User: The target is an HPr domain-containing protein from Gammaproteobacteria, possibly just one domain of it: MLERDLQITHPLGLHAQASAKVVQTLTPFACQAFLMAKGREVNAKSIMGVMLLAAGPGTTVRARIDGDDEELAMAALVALFEKGF

The starting binder is an antibody Fv: VH: DVQLQESGPSLVKPSQTLSLTCSVTGDSIAEGFWSWIRKFPGNRLEYMGYVALFDITFYNPSLKSRISITRDTSKNQYYLDLNSVTTEDTATYYCANLAFDYWGQGTLVTVSA VL: DIVLTQSPATLSVTPGNSVSLSCRASQSISFFLHWYQQKSHESPRLLIKYARKRNSGIPSRFRGRGRGTRFRLSINSVETEDFGMYFCQQSYDDPYTFGGGTKLEIK

Backbone model:
């Protein structure tokens, strides 16, 4: 199980297209993946879940990834956040 | 098992709209990402775009305002409309989920006068 | 768009020998590179995801490696069912793009 704090740098925050990219990035992995912000935890493989997080610009989002492919999945997610989606 | 199947005309005249249907069985299209990809003569592949939950779409900028991807969750189908086609749009068209696992068998569409 | 250049365009090989296919990206794509096989009259089949992870059911003779701009797919001891087209695809940036393919054919 891995946890990492991720920064939202996009000026529109975790908006619909960014949420779609998070789900696209993580769906090919078998591990469980969650995003946490503002006291809410959502399934990172669910487009509705990620959109409901409603994380705005400058928000720190905590990722929790657990499974056999967790290291590669976390690396992919980190890279996605760092490039701004 | 998830299966995708393309359907639509195999011949379209220039300036018309190319319209294809992807029928999905074994899973609901209500969530997920549902894509179109095409393969030109000479084996060049092009990612065209997707439709997802809440009718969120992405379209390849190379297709700009010519492309529309829509869905009907009650029929478990999604659709490609490509407007104003030319002979350069002759290709095999595939539907696929975006998780890279499931592809339709592909349908050849020829654009010819 | 990120351009993926595959080489060689064609590889002729006798079954039992090993081959290596190359994919080069026009900019760094980290490890966001995937490999597909497409046989005649079939849909593409995902082989390797994220540069090195074999998809479920893919034989261990297929191995991917690389990071940044240079990627390779190796096939140890090519079998007769391995002949066909091989494509790389990047998922680093929109739009997703594919390489031009390498045809693997019997010598």
């Amino acid at each position: 199980m891995l946890e990492r704090d991720l920064q939202i740098t996009h000026p529109l925050g975790l908006h619909a297209q960014a949420s779609a990219k998070v789900v696209q990035t993580l769906t090919p992995f078998a591990c469980q993946a969650f995003l946490m912000a503002k006291g809410r935890e959502v399934n990172a493989k669910s487009i509705m879940g990620v959109m409901l997080l409603a994380a705005g610009p400058g928000t720190t989002v905590r990722a929790r990834i657990d499974g056999d492919d967790e290291e590669l999945a976390m690396a992919a997610l980190v890279a996605l956040f760092e490039k701004g989606f | 098992d998830v299966q995708l199947q393309e359907s639509g005309p195999s011949l379209v005249k220039p300036s018309q709209t190319l319209s294809l249907t992807c029928s999905v069985t074994g899973d609901s299209i209500a969530e997920g990402f549902w894509s179109w990809i095409r393969k030109f003569p000479g084996n060049r592949l092009e990612y065209m775009g997707y439709v997802a939950l809440f009718d969120i779409t992405f379209y390849n900028p190379s297709l700009k305002s010519r492309i529309s991807i829509t869905r009907d969750t009650s029929k478990n189908q999604y659709y490609l409309d490509l407007n104003s086609v030319t002979t350069e749009d002759t290709a095999t068209y595939y539907c696929a989920n975006l998780a890279f696992d499931y592809w339709g068998q592909g349908t050849l569409v020829t654009v010819s006068a | 768009d990120i351009v993926l250049t595959q080489s060689p365009a064609t590889l002729s090989v006798t079954p039992g020998n090993s081959v290596s296919l190359s994919c080069r990206a026009s900019q760094s794509i980290s490890f966001f590179l995937h490999w597909y096989q497409q046989k005649s009259h079939e849909s593409p089949r995902l082989l390797i995801k994220y540069a090195r992870k074999r998809n479920s059911g893919i034989p261990s003779r297929f191995r991917g490696r690389g990071r940044g701009t240079r990627f390779r797919l190796s096939i140890n001891s090519v079998e007769t069912e391995d002949f066909g087209m091989y494509f790389c695809q990047q998922s680093y940036d929109d739009p997703y793009t594919f390489g031009g393919g390498t045809k693997l054919e019997i010598k």

How does it sit on the target?

Advisor: It covers a mostly helical surface. All structures and binding changes here are computed, and none is confirmed by measurement. Numbering is sequential along each chain, with H: marking the heavy chain, L: the light chain, and no prefix the target.

H:F33 lies against A20, V23, Q24 and I47, while CDR-H2 reaches A16, I47, M48 and M51, and H:L98 meets Q24. L:F31, L:F32 and L:Y50 cover the helix bearing L72, A75, A76 and A79. Hydrogen bonds link L:Y96 to Q24, L:Y50 and L:K49 to the backbones of T25 and P28 respectively, and the L:Y92 backbone to K83. L:D94 forms a salt bridge with K21.

Each trial is compared with the baseline, the best design so far.

User: H:F54, in CDR-H2, rests on M48 and M51. What does H:F54I do to predicted affinity?

Advisor: Nothing meaningful, so the baseline stays. Isoleucine reaches the same methionines. Their flexible, nonpolar side chains can probably adjust to a branched aliphatic partner about as well as to a ring.

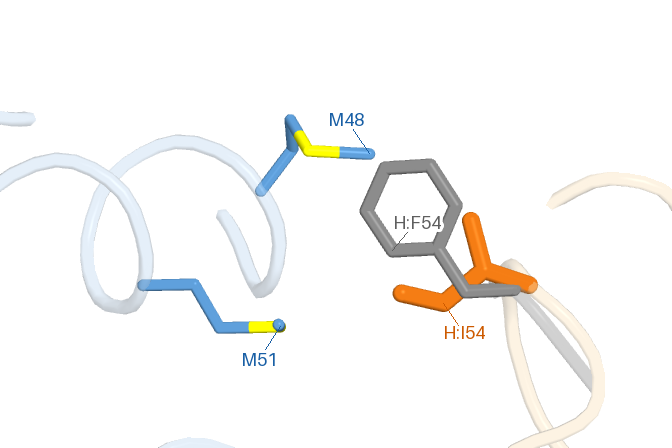
H:F54I beside M48 and M51, with the old side chain gray, the new one orange and target residues blue. The close-ups each come from a single predicted structure, whose polar contacts are dashed; the discussion ignores those that don't recur across predictions.

User: Nearby, H:A52 only grazes I47. Suppose H:A52G were present. Would the binder be poorer?

Advisor: Yes, far poorer in the prediction, and the mutation is dropped. The variant has no reliable docked position. So faint a contact hardly explains that, but glycine allows more backbone freedom and may loosen CDR-H2.

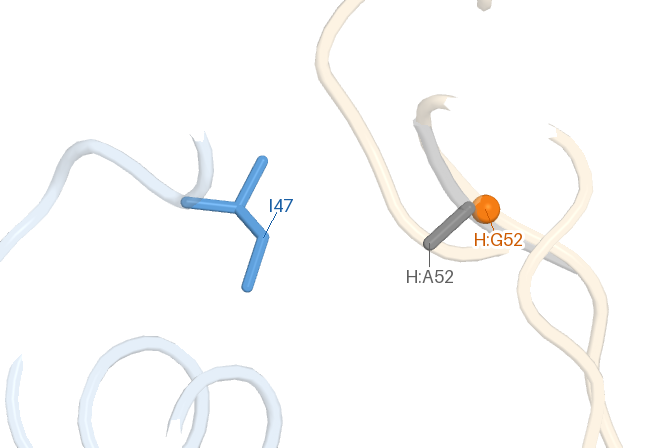
H:A52G shown with the target's I47.

User: H:Y50, also in CDR-H2, brushes A20 and Q24. Classify H:Y50F as affinity-enhancing, affinity-reducing or neutral.

Advisor: Strongly affinity-reducing, as modelled on this baseline, so tyrosine stays. No convincing complex emerges. The mutation removes only a hydroxyl, which has no evident hydrogen bond to the target, so the contacts leave this unexplained.

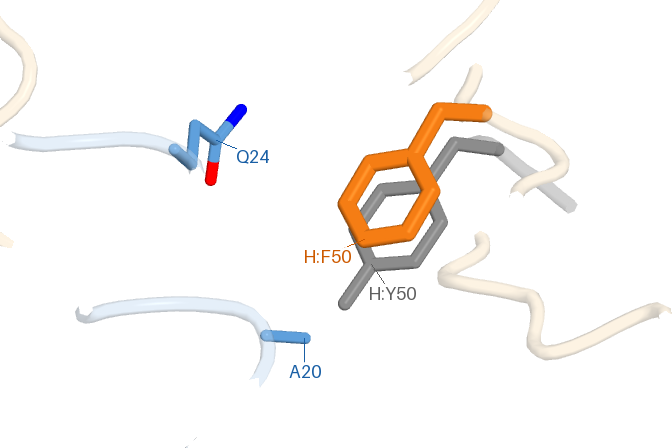
H:Y50F shown with the target's A20 and Q24.

User: H:L53 sits against I47 and M48 from the same loop. Is H:L53F bad news for binding?

Advisor: Yes, the prediction is much worse, and it is set aside. The variant's placement is too uncertain to assign contacts. Phenylalanine keeps the nonpolar character, so its bulky, rigid ring may simply not fit here.

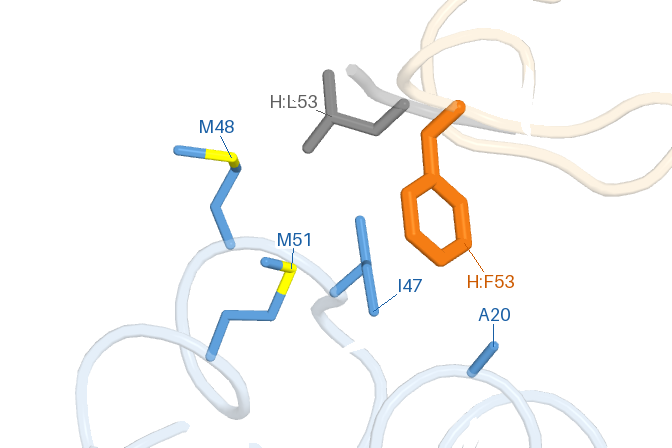
H:L53F with the target's A20, I47, M48 and M51.

User: In CDR-L3, L:Y92 lies along K83 and hydrogen-bonds to it through its backbone. Predict which way L:Y92F shifts affinity.

Advisor: Upward, by a large predicted margin, and this variant becomes the baseline. Phenylalanine keeps both the backbone bond and the packing. Either ring can lie against lysine's hydrocarbon stem, and the unchanged contacts do not account for the gain.

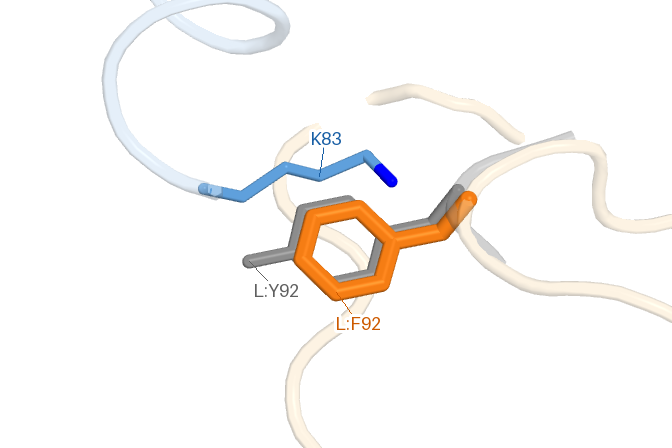
L:Y92F next to the target's K83.

User: L:F32, in CDR-L1, covers A76 and A79. Does the L:F32L variant lose affinity?

Advisor: Yes, a great deal is predicted to be lost, so phenylalanine stays. Leucine only skims A76. L:K49 and L:Y50 lose their hydrogen bonds to the target backbone, and L:Y50 leaves P28. A new salt bridge from L:D93 to K83 does not compensate. Alanines leave a shallow surface that a broad ring probably covers better than leucine can.

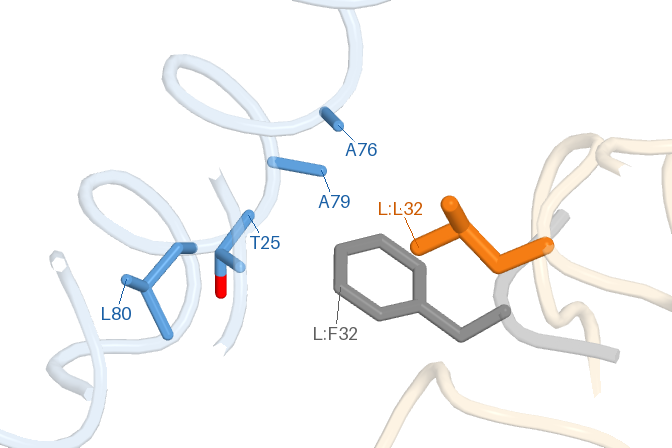
L:F32L with the target's T25, A76, A79 and L80.

User: In the current baseline, H:F54 rests on M48 alone. What does H:F54L do to predicted affinity?

Advisor: Raises it, and the mutation joins L:Y92F in the baseline. Leucine reaches both M48 and M51. Elsewhere, H:A99 and H:F100 settle onto T27, while contacts lapse between H:L98 and Q24, L:Y50 and P28, and L:K53 and D69. Isoleucine also reaches both methionines, without a gain on the starting design, so the benefit may come from leucine's particular shape or from this wider adjustment.

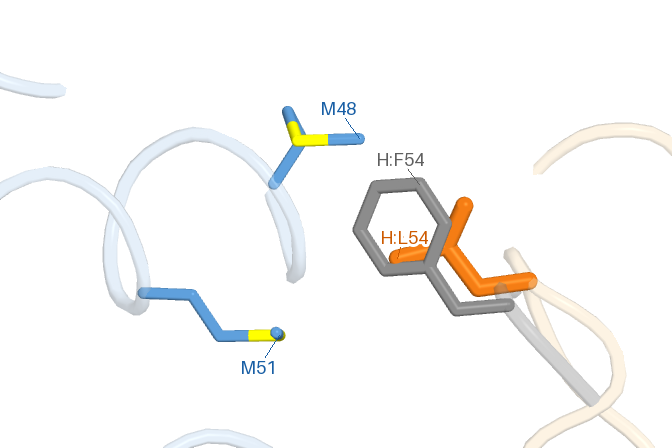
H:F54L beside the target's M48 and M51.

User: H:L53 still contacts I47 and M48. Suppose H:L53D were present. Would the binder be poorer?

Advisor: No, it is predicted to be better, and this mutation is carried forward too. Aspartate keeps I47 but gives up M48, and H:L54 loses M51. No salt bridge appears, so the contacts do not explain the gain. Given the result with phenylalanine, this position may prefer a compact side chain, perhaps with its charge facing water.

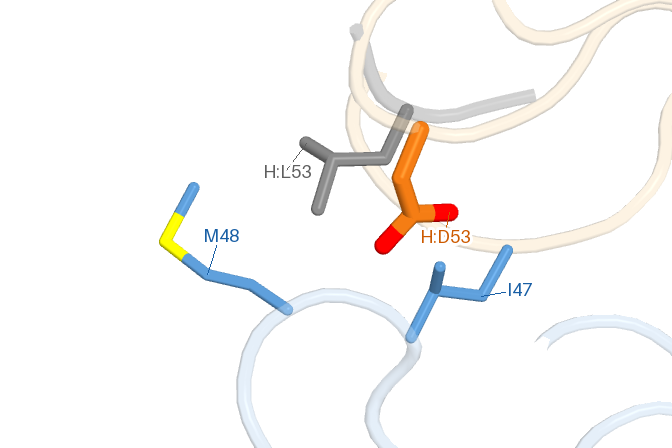
H:L53D with the target's I47 and M48.

User: L:K53, in CDR-L2, leans on L72. Is L:K53A affinity-enhancing, affinity-reducing or neutral?

Advisor: Neutral in the prediction, leaving the baseline unchanged. Alanine hardly reaches L72, which suggests that neither lysine's long stem nor its charge contributes much. L:F31 and L:Y50 also cover L72 and may suffice.

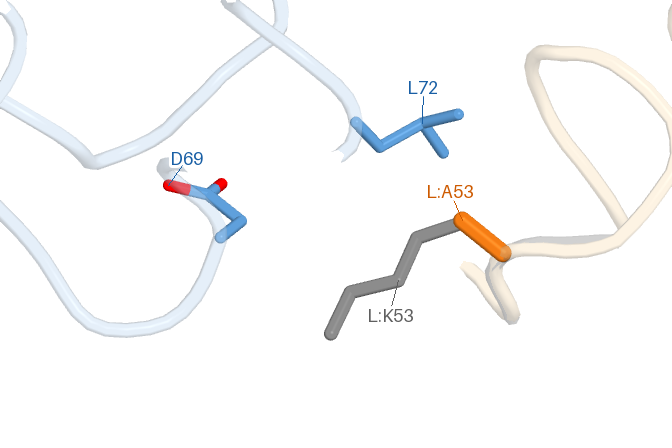
L:K53A with the target's D69 and L72.

User: L:F92 packs against K83 and bonds to it through the backbone. Is the reversal L:F92Y bad news for binding?

Advisor: No, it is computed to be neither good nor bad, and phenylalanine stays. Tyrosine makes the same contacts. The earlier advantage of phenylalanine does not recur with H:L53D+H:F54L present, so it may depend on the surrounding design and is no general rule against a hydroxyl here.

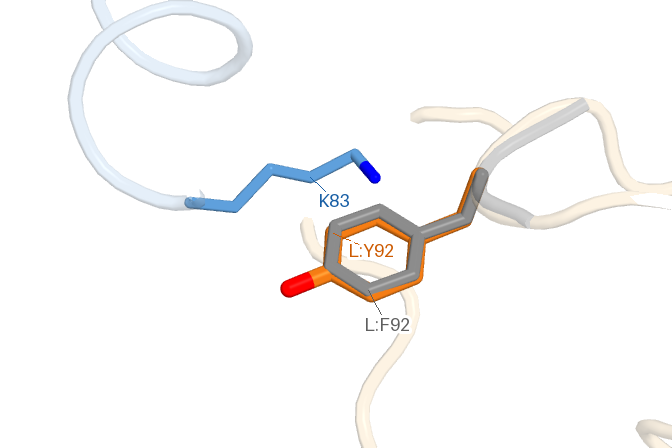
L:F92Y next to the target's K83.

User: H:F33, in CDR-H1, nestles among A20, V23, Q24 and I47. Which way does H:F33Y shift affinity?

Advisor: Downward, with a large predicted drop, so it is not kept. Tyrosine retains all those neighbors and even adds a hydrogen bond to the A20 backbone, so no lost contact explains the drop. In this mostly nonpolar site, stripping water from the hydroxyl and making room for it may cost more than the bond returns.

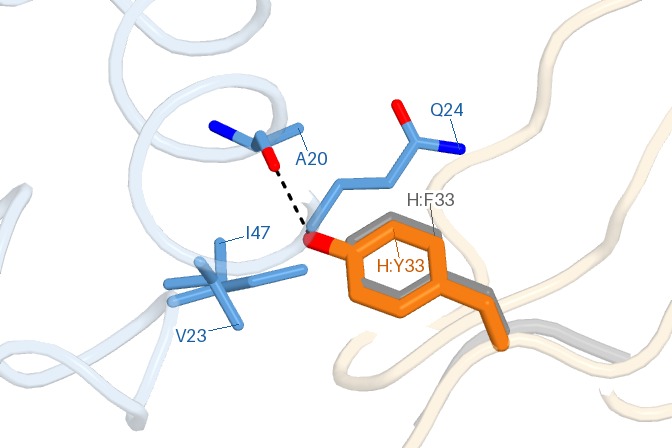
H:F33Y among the target's A20, V23, Q24 and I47.

User: L:F31, in CDR-L1, lies over L72, A75 and A76. Does the L:F31K variant lose affinity?

Advisor: Yes, the predicted loss is severe, and the baseline stands. No dependable binding arrangement is found. Lysine replaces a flat nonpolar face with a flexible, charged chain, and leucine and alanine side chains offer that charge no partner, which is the likely difficulty.

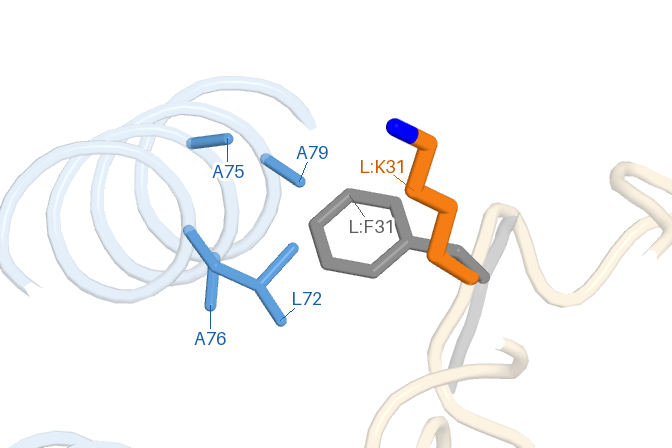
L:F31K laid onto the earlier design's pose, with the target's L72, A75, A76 and A79.

User: Its neighbor L:F32 still covers A76 and A79. What does L:F32N do to predicted affinity?

Advisor: Lowers it sharply, and the mutation is discarded. Asparagine makes only glancing contact with A76, L:F31 slips off A76, and H:A99 and H:F100 leave T27. The salt bridge from L:D93 to K83 appears again without rescuing the design. Since nonpolar leucine and polar asparagine both fare badly, the ring's size and shape probably matter, perhaps by steadying other parts of the interface.

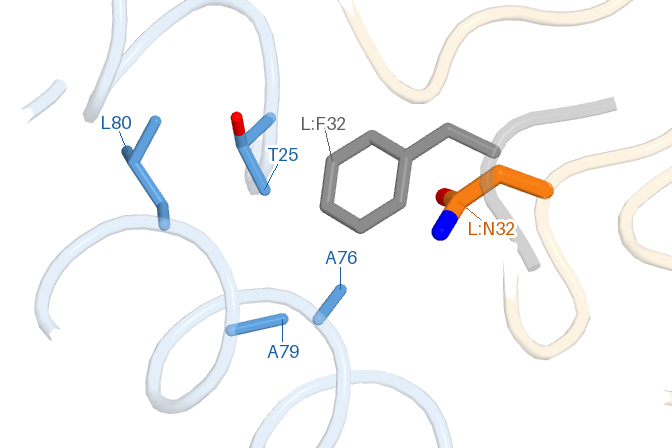
L:F32N with the target's T25, A76, A79 and L80.

User: H:F100, in CDR-H3, rests against T27. Suppose H:F100L were present. Would the binder be poorer?

Advisor: No, it is expected to bind about as well, and the baseline stays. Leucine only brushes T27, so the ring's contact with this small, partly polar residue seems to add little.

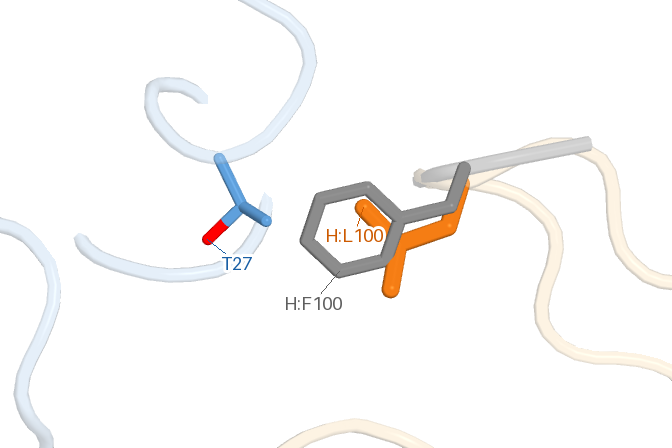
H:F100L beside the target's T27.

User: H:Y50 still touches A20 and Q24 lightly. How would you classify H:Y50F on the present baseline?

Advisor: Neutral, by the prediction, so tyrosine remains. Phenylalanine keeps a faint contact with Q24 alone. The same mutation is far more damaging in the starting design, and the contacts do not show why. The improved baseline may hold its position well enough to absorb a small change.

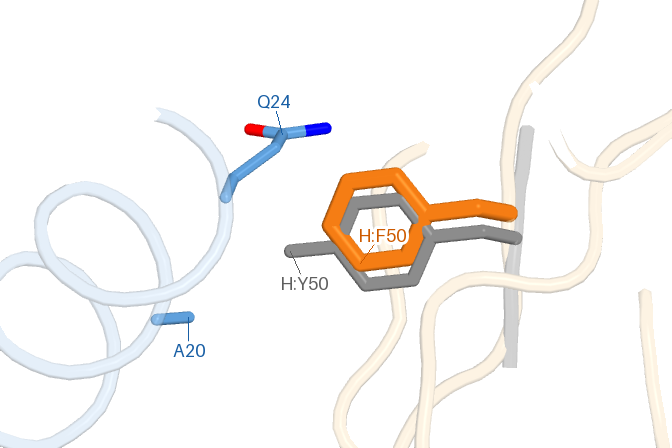
H:Y50F on the present baseline, with the target's A20 and Q24.

User: Starting from that same lightly touching tyrosine, is H:Y50M bad news for binding?

Advisor: Yes, predicted binding is weaker, and it is not adopted. Methionine makes no consistent contact with the target, and a new hydrogen bond from the H:T57 backbone to Q17 does not offset the change. Since this baseline tolerates phenylalanine, a ring here may help support the binder's own surface.

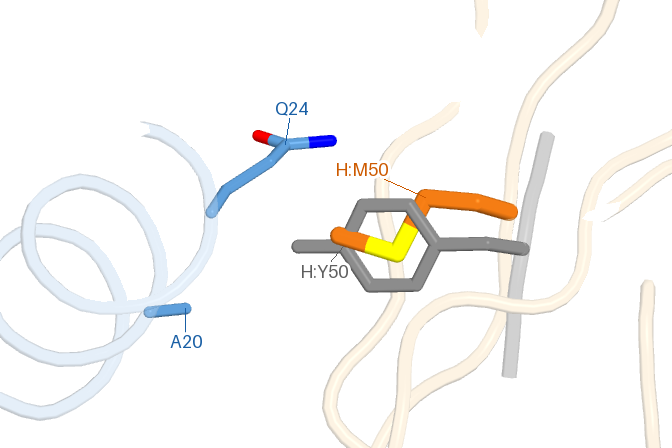
H:Y50M with the target's A20 and Q24.

User: Which design is best overall?

Advisor: The one carrying H:L53D+H:F54L+L:Y92F, which has a confidently modelled interface and is predicted to bind far better than the start. Its sequence is: VH: DVQLQESGPSLVKPSQTLSLTCSVTGDSIAEGFWSWIRKFPGNRLEYMGYVADLDITFYNPSLKSRISITRDTSKNQYYLDLNSVTTEDTATYYCANLAFDYWGQGTLVTVSA VL: DIVLTQSPATLSVTPGNSVSLSCRASQSISFFLHWYQQKSHESPRLLIKYARKRNSGIPSRFRGRGRGTRFRLSINSVETEDFGMYFCQQSFDDPYTFGGGTKLEIK

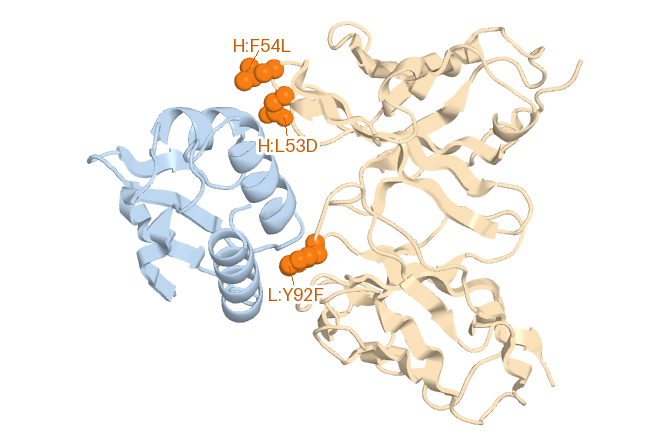
The whole final complex, with the target pale blue, the binder pale orange and side chains that differ from the start as orange spheres.

User: What does this target want from a binder?

Advisor: The predictions favor broad nonpolar rings on its helices: phenylalanine at H:33 against A20, V23, Q24 and I47, and at L:31 and L:32 across the stretch from L72 to A79. They disfavor a hydroxyl at H:33, lysine at L:31, and leucine or asparagine at L:32, even where a new hydrogen bond or salt bridge results.

Near I47 and M48, they favor alanine over glycine at H:52, compact aspartate at H:53, where phenylalanine is best avoided, and leucine at H:54. Tyrosine is the safest choice at H:50. Phenylalanine suits L:92 beside K83, though tyrosine does as well in the improved design, and both L:53 and H:100 tolerate a smaller side chain.

The best design also retains the polar links from L:K49, L:Y50, L:D94 and L:Y96 to P28, T25, K21 and Q24 respectively. No trial mutates those binder residues, so their individual worth remains open.